Client: The target is glutaredoxin from Lactobacillales: MNEKTLYFSSLCPDTVPFKAAMERLGVTAREVDITASMRNLKEFLRLRDNEAVFTPRKEQGMVGVPCLVYGGDYIFEVSDLEERFAN

The starting nanobody, numbered sequentially, is: QVQLVESGGGLVQAGGSLRLSCAASGITFSDYLMAWYRQDPGKQRALVARIGKSGKTIYDDSVKGRFTISRDNAKNTVHLQMNSLKPEDTAVYYCNADTPDDIFEYWGQGTQVTVSS

The predicted pose of the binder on its target:
Amino acid sequence: MNEKTLYFSSLCPDTVPFKAAMERLGVTAREVDITASMRNLKEFLRLRDNEAVFTPRKEQGMVGVPCLVYGGDYIFEVSDLEERFAN
Amino acid sequence: QVQLVESGGGLVQAGGSLRLSCAASGITFSDYLMAWYRQDPGKQRALVARIGKSGKTIYDDSVKGRFTISRDNAKNTVHLQMNSLKPEDTAVYYCNADTPDDIFEYWGQGTQVTVSS
């Protein structure tokens, strides 16, 4: 079994619409604010530095949050949340 | 304790059929989206088919018209009917259970499907 984890920052403007979509869809996850502690940031960086899915965002100078992670899936966009969970 | 147990895999000649079954326990089955994923060596698991709580189905384009996912909520089972099998369908197939409000999703141990030419 895999735990759903949302990596986000309270300082990132994309957090609000992403969390609103999760609430609308009833999606529950462990929440990790990467700007709340060094431990949280390091947890996220282990993913960001080792998963190829982050490469486009790194090349554009983006942090890569919000990001919902579970089961090997990485969801960055509200439209992808809706596609995954609206059924 | 949640368990998903796959069965029905095996060796089959191209053009043949297999029916995979997944028995679920430890969840309220009717609340879960059920799916079959496949995994090739060294790759991430890829969705093959998903069936929602209402019975709505989604298929990967490569299997449309050949595979059919179904669920039996009375027996807590999900099935994948695999027809017109091709060698490229060879993979380990995994049963998956997910619902938005559970912090976890669940996986079976996988069943090997091997299609010989």

Consultant: Every structure and binding effect here comes from computation rather than measurement.

Client: The first candidate is Y106D, in the binder's CDR3. What happens without the tyrosine that rests against target M1?

Consultant: It is predicted to bind more weakly, so the start remains the working design. No reliable complex emerges, but a short, charged aspartate is probably a poor partner for methionine.

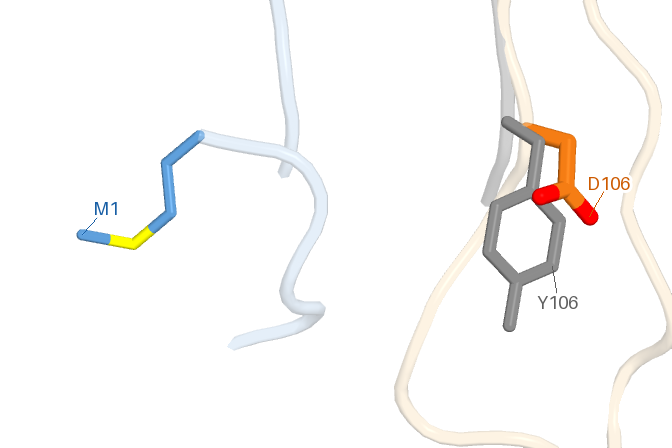
Y106D is shown beside target M1, with the old side chain gray, the new one orange and the target blue. Only one of the repeated predictions is pictured each time, with dashes for its possible hydrogen bonds; the text counts only contacts that most of the models share.

Client: What about I58T/T99S? I58 in CDR2 has no steady contact, while T99 in CDR3 hydrogen-bonds through its backbone to target K4.

Consultant: The pair is expected to hurt. The binder's placement becomes uncertain, and neither swap can be blamed individually.

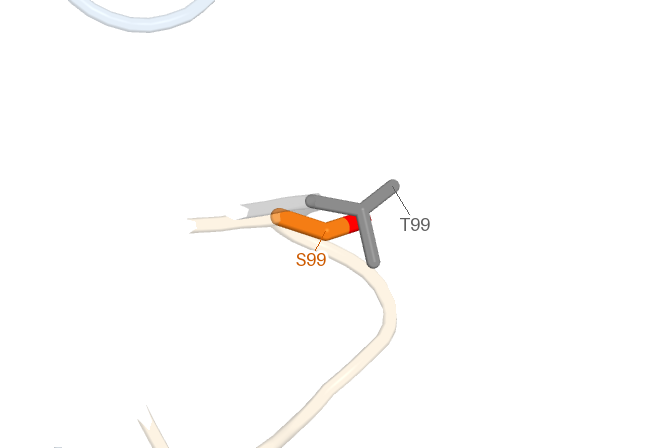
T99S is shown, with no target residue near enough to draw.

Client: And D101S? This CDR3 aspartate shares a backbone hydrogen bond with target G26.

Consultant: Predicted binding is about the same, so the swap is not kept. Serine only grazes target G26 and T28. Binder E105 gains contact with target N2 but loses its salt bridge to R84. The aspartate's charge seems dispensable.

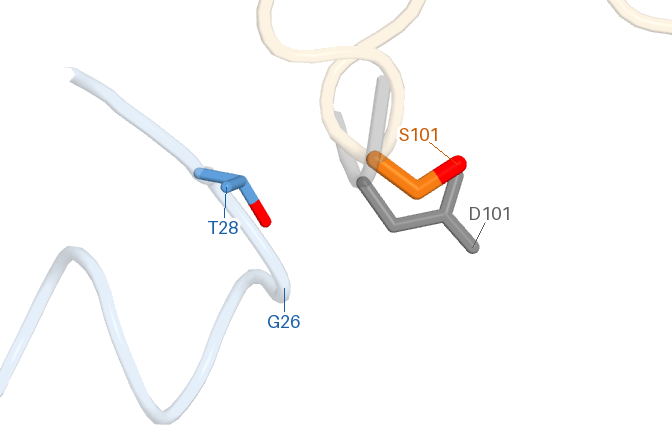
D101S appears with target G26 and T28.

Client: How does R50Q/Y106W fare? R50 in CDR2 lies against target R84 despite their like charges, and Y106 touches target M1.

Consultant: Weaker binding is predicted, with no dependable arrangement of the chains. Arginines can stack their flat ends, which glutamine may not reproduce, but the bulkier tryptophan could equally be responsible.

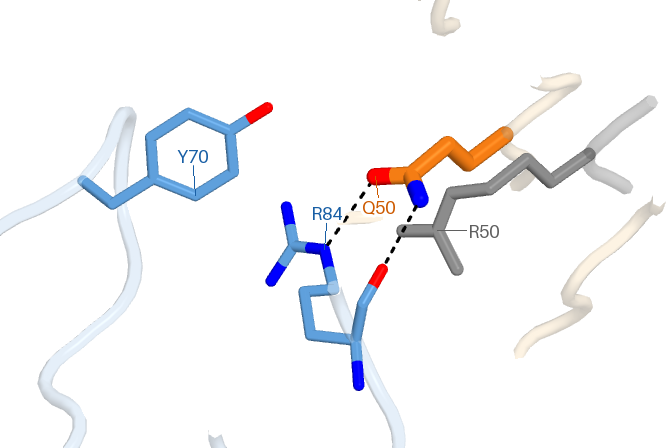
R50Q is drawn with target Y70 and R84.

Client: What does T99W do, where the threonine's backbone bonds to target K4?

Consultant: It is expected to hurt. The complex is too uncertain to read contacts from, though a large ring might distort the loop that presents this backbone.

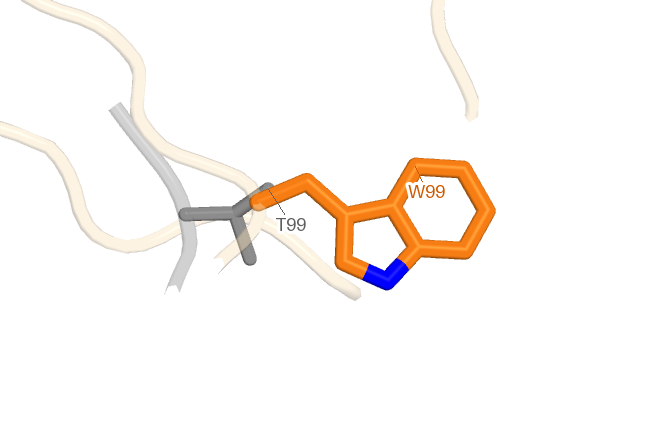
T99W is shown without target residues, as none is close enough.

Client: Next is K56R/D101S. K56 in CDR2 brushes the target's last residue, N87, and D101 has its backbone bond to target G26.

Consultant: This candidate is predicted to bind more tightly and becomes the working design. R56 settles against target N87, S101 keeps the backbone bond, and binder E105 gains contact with target N2. Since D101S alone is neutral, the arginine probably supplies the gain, perhaps through its longer reach and broader tip.

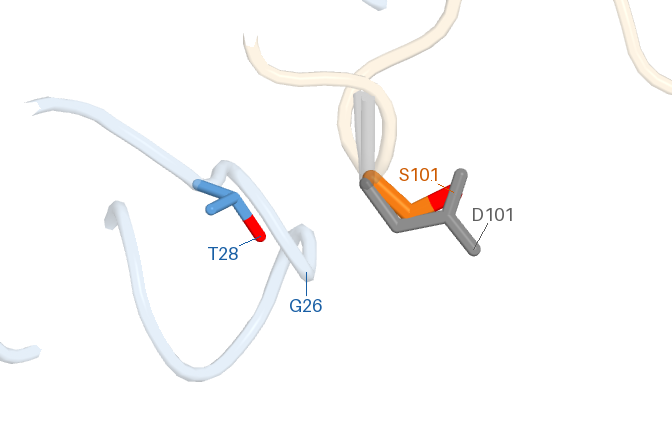
The D101S swap of this pair is shown with target G26 and T28.

Client: What of L33N/G52V? L33 in CDR1 leans on target F85, and G52 in CDR2 skims target N87.

Consultant: Little change is predicted, and the working design stays. N33 grazes target R84, and V52 grazes target A86 and N87. Binder R56 gains a hydrogen bond to the target's A86 backbone, while binder D98 loses its salt bridge to target K4, so gains and losses may cancel.

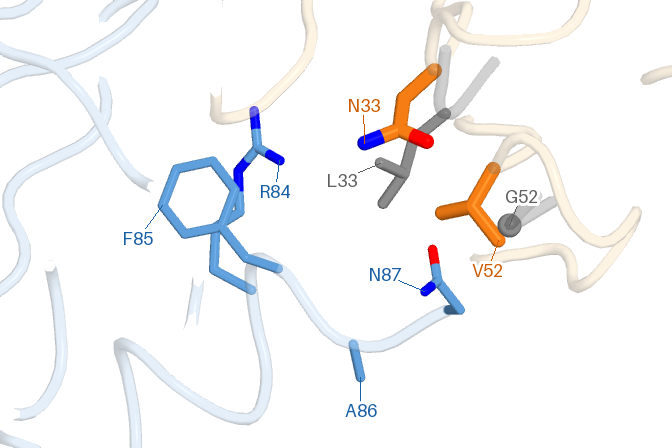
L33N/G52V appears with target R84, F85, A86 and N87.

Client: And F104M, where the CDR3 ring lies against target M1 and E3?

Consultant: That is predicted to bind more weakly. Methionine touches both and adds target N2, so the contacts alone don't explain it. A rigid ring may fit better than a flexible chain.

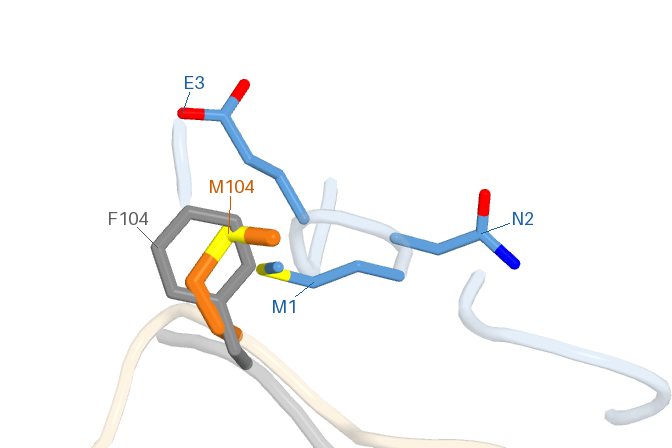
F104M is shown with target M1, N2 and E3.

Client: How about E105Q/Y106L? E105 pairs backbones with target N2, touches N2 and Y70, and sits near the like-charged D73. Y106 contacts target M1.

Consultant: Together they are expected to hurt. Q105 keeps the backbone bond and target Y70, but L106 has no steady partner. Binder F104 trades target M1 for N2, to which binder W107 also hydrogen-bonds. Uncovering M1 is a plausible cost, though neither swap is isolated.

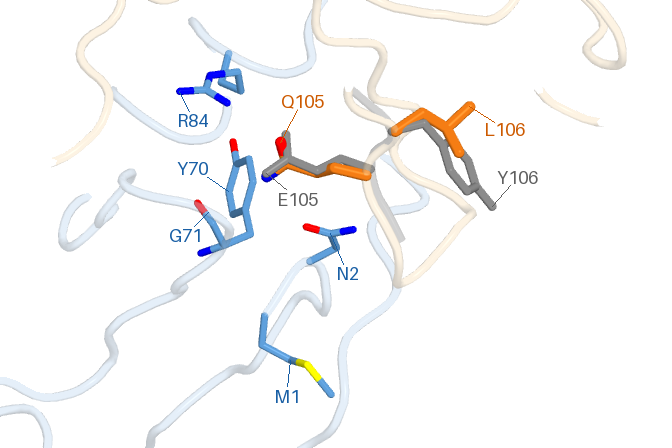
E105Q/Y106L is drawn with target M1, N2, Y70, G71 and R84.

Client: Then R56D/Y106A, replacing the side chains that meet target N87 and M1?

Consultant: It is predicted to bind far more weakly, with no trustworthy placement. Aspartate might be repelled near the target's C-terminus and E83, while alanine offers M1 little surface. Either or both could matter.

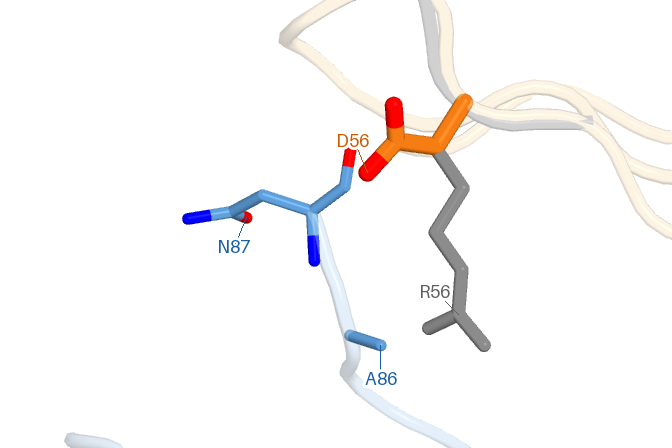
R56D is laid onto the earlier design's pose, beside target A86 and N87.

Client: What if that arginine against target N87 changes alone, as R56Q?

Consultant: The swap is expected to hurt. Glutamine scarcely reaches N87, although binder D98 gains a hydrogen bond to target Y70. Lysine makes similarly faint contact, so arginine's size and shape probably matter beyond its charge.

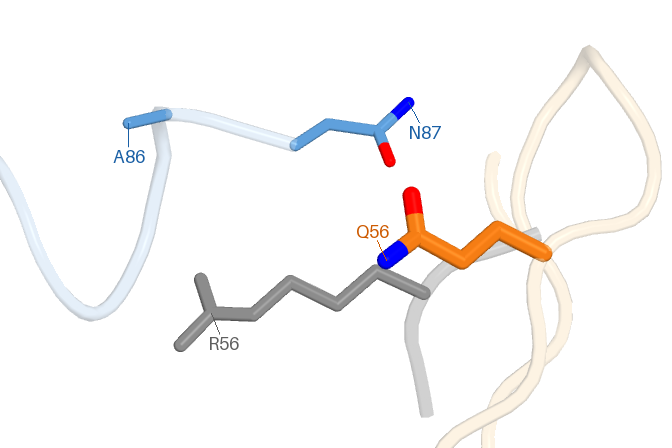
R56Q appears with target A86 and N87.

Client: And R50W, at the arginine lying against target R84?

Consultant: Much weaker binding is predicted, and the binder has no clear position. Tryptophan may be too bulky here. Removing the like charge brings no predicted benefit in either candidate that does so.

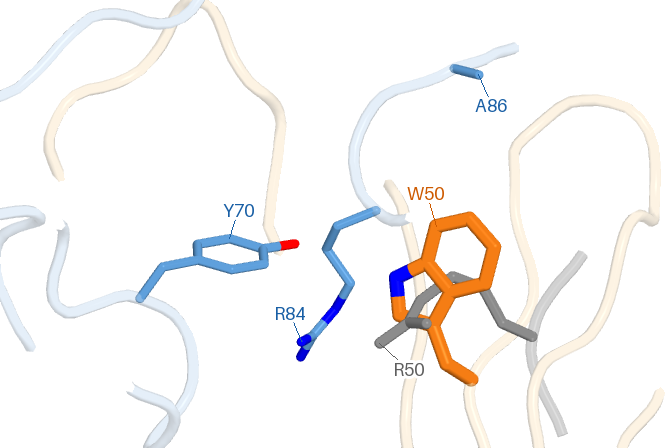
R50W is shown with target Y70, R84 and A86.

Client: What about I103W? This CDR3 isoleucine nestles among target E3, T28, A29 and R30, and pairs backbones with K4.

Consultant: It is expected to hurt badly. No reliable complex is modelled. The ring probably overfills the space, which could pull the paired backbones apart.

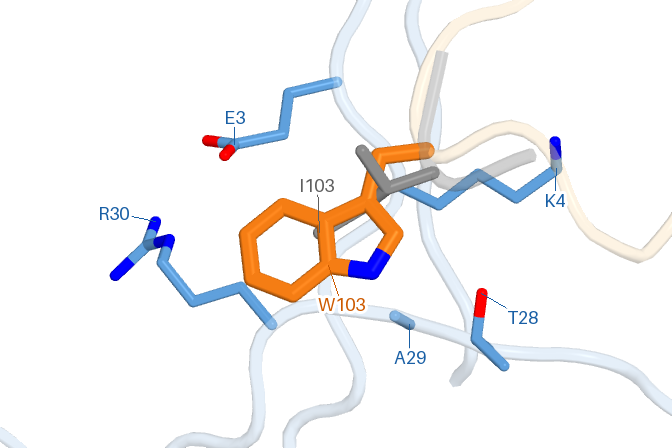
I103W is drawn with target E3, K4, T28, A29 and R30.

Client: How does L33V/K53Y do? L33 rests on target F85, and K53 in CDR2 just reaches target N87.

Consultant: This pair is predicted to bind more weakly. Y53 lies against N87, but V33 has no steady contact. Losing F85 is an incomplete explanation, since the neutral L33N/G52V loses it too.

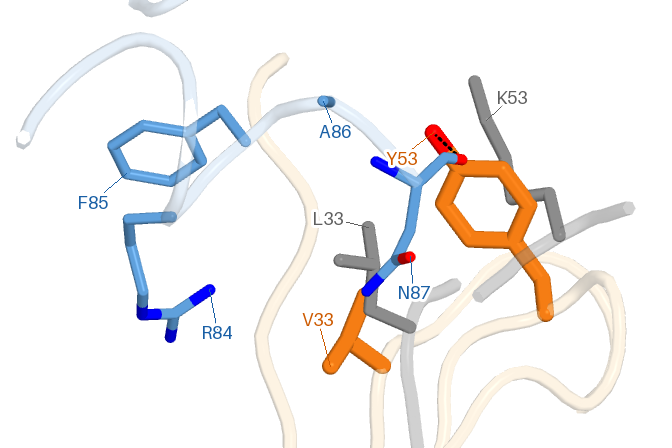
L33V/K53Y appears with target R84, F85, A86 and N87.

Client: And K53R alone, at the same lysine grazing target N87?

Consultant: It is expected to help and joins the working design. R53 hydrogen-bonds to the backbone of target F85, and binder D98 gains a hydrogen bond to target Y70. F85 ends a helix, where exposed carbonyls would suit arginine's hydrogen-bond donors.

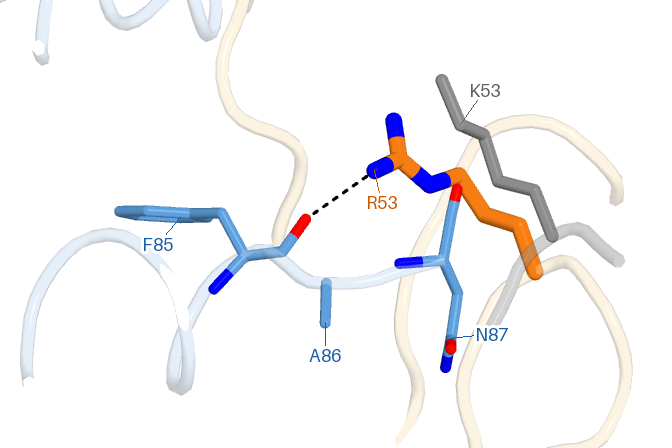
K53R is shown with target F85, A86 and N87.

Client: What about T99S/I103T? Both residues bond to target K4 through their backbones, and I103 also touches target E3, T28, A29 and R30.

Consultant: Binding is predicted to be far weaker. Both K4 bonds survive, but T103 loses target E3 and R30. Binder S101 loses its bond to target G26, and binder R56 leaves target N87 for the E83 backbone. Smaller, polar threonine probably fills isoleucine's place poorly, though T99S also appears in another weaker candidate and may contribute.

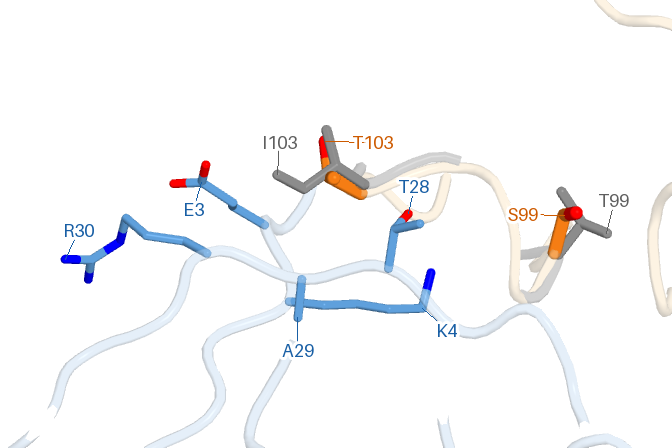
T99S/I103T is drawn with target E3, K4, T28, A29 and R30.

Client: And I58V/E105D? I58 has no steady partner. E105 pairs backbones with target N2, touches N2 and Y70, and hydrogen-bonds to the G71 backbone.

Consultant: This candidate is predicted to bind more tightly, and both swaps are kept. V58 brushes target E83. D105 keeps the backbone pairing and Y70 contact, and trades the G71 bond for one to the target's N2 backbone, despite nearby D73. Binder D98 also settles against target Y70. The shorter acid may reinforce the pairing, but the swaps' effects cannot be separated.

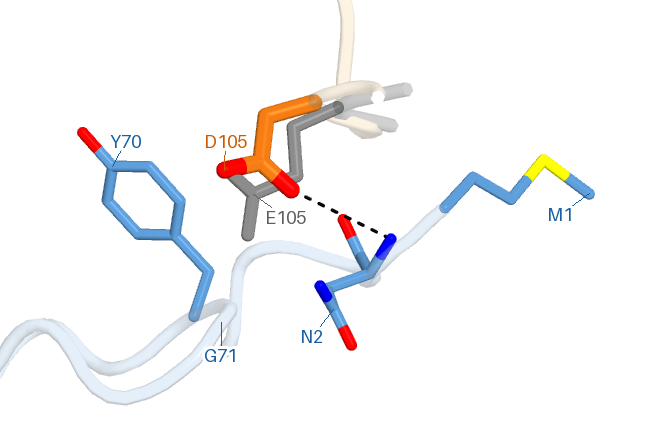
E105D appears with target M1, N2, Y70 and G71.

Client: Which design is best overall?

Consultant: The one carrying K53R/K56R/I58V/D101S/E105D, predicted to bind far more tightly than the start, with a confidently modelled interface: QVQLVESGGGLVQAGGSLRLSCAASGITFSDYLMAWYRQDPGKQRALVARIGRSGRTVYDDSVKGRFTISRDNAKNTVHLQMNSLKPEDTAVYYCNADTPSDIFDYWGQGTQVTVSS

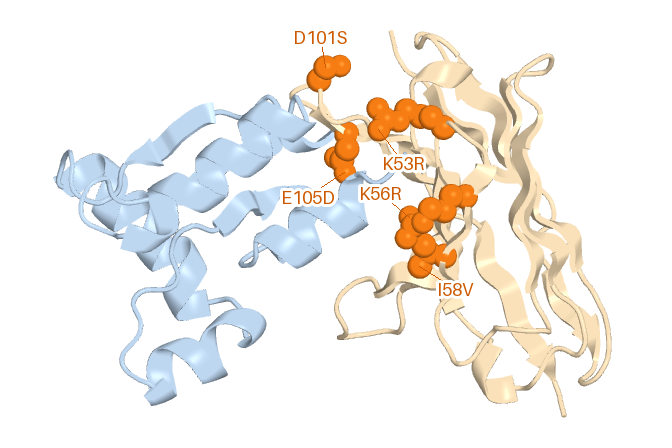
The final complex shows the target in pale blue and the binder in pale orange, with changed side chains as orange spheres.

Client: So what does this target want from a binder?

Consultant: The predictions favor a CDR3 whose backbone hydrogen-bonds to target N2, K4, G26 and T28. Along that binder loop, they favor threonine at 99, a medium-sized hydrophobic isoleucine at 103, and aromatic F104 and Y106 over target M1. Serine is tolerated at 101, and aspartate suits 105, at least alongside V58. Binder D98 forms salt bridges with target K4 and R84, and binder P100 rests on target V27 and F85, though neither is varied.

In CDR2, they favor arginines at 53 and 56 around the target's C-terminus, with R56 forming a salt bridge to target E83 in the final model. They also favor keeping binder R50 despite its like-charged neighbor. They argue against tryptophan at 50, 99 or 103, methionine at 104, glutamine at 56, and giving up the tyrosine at 106.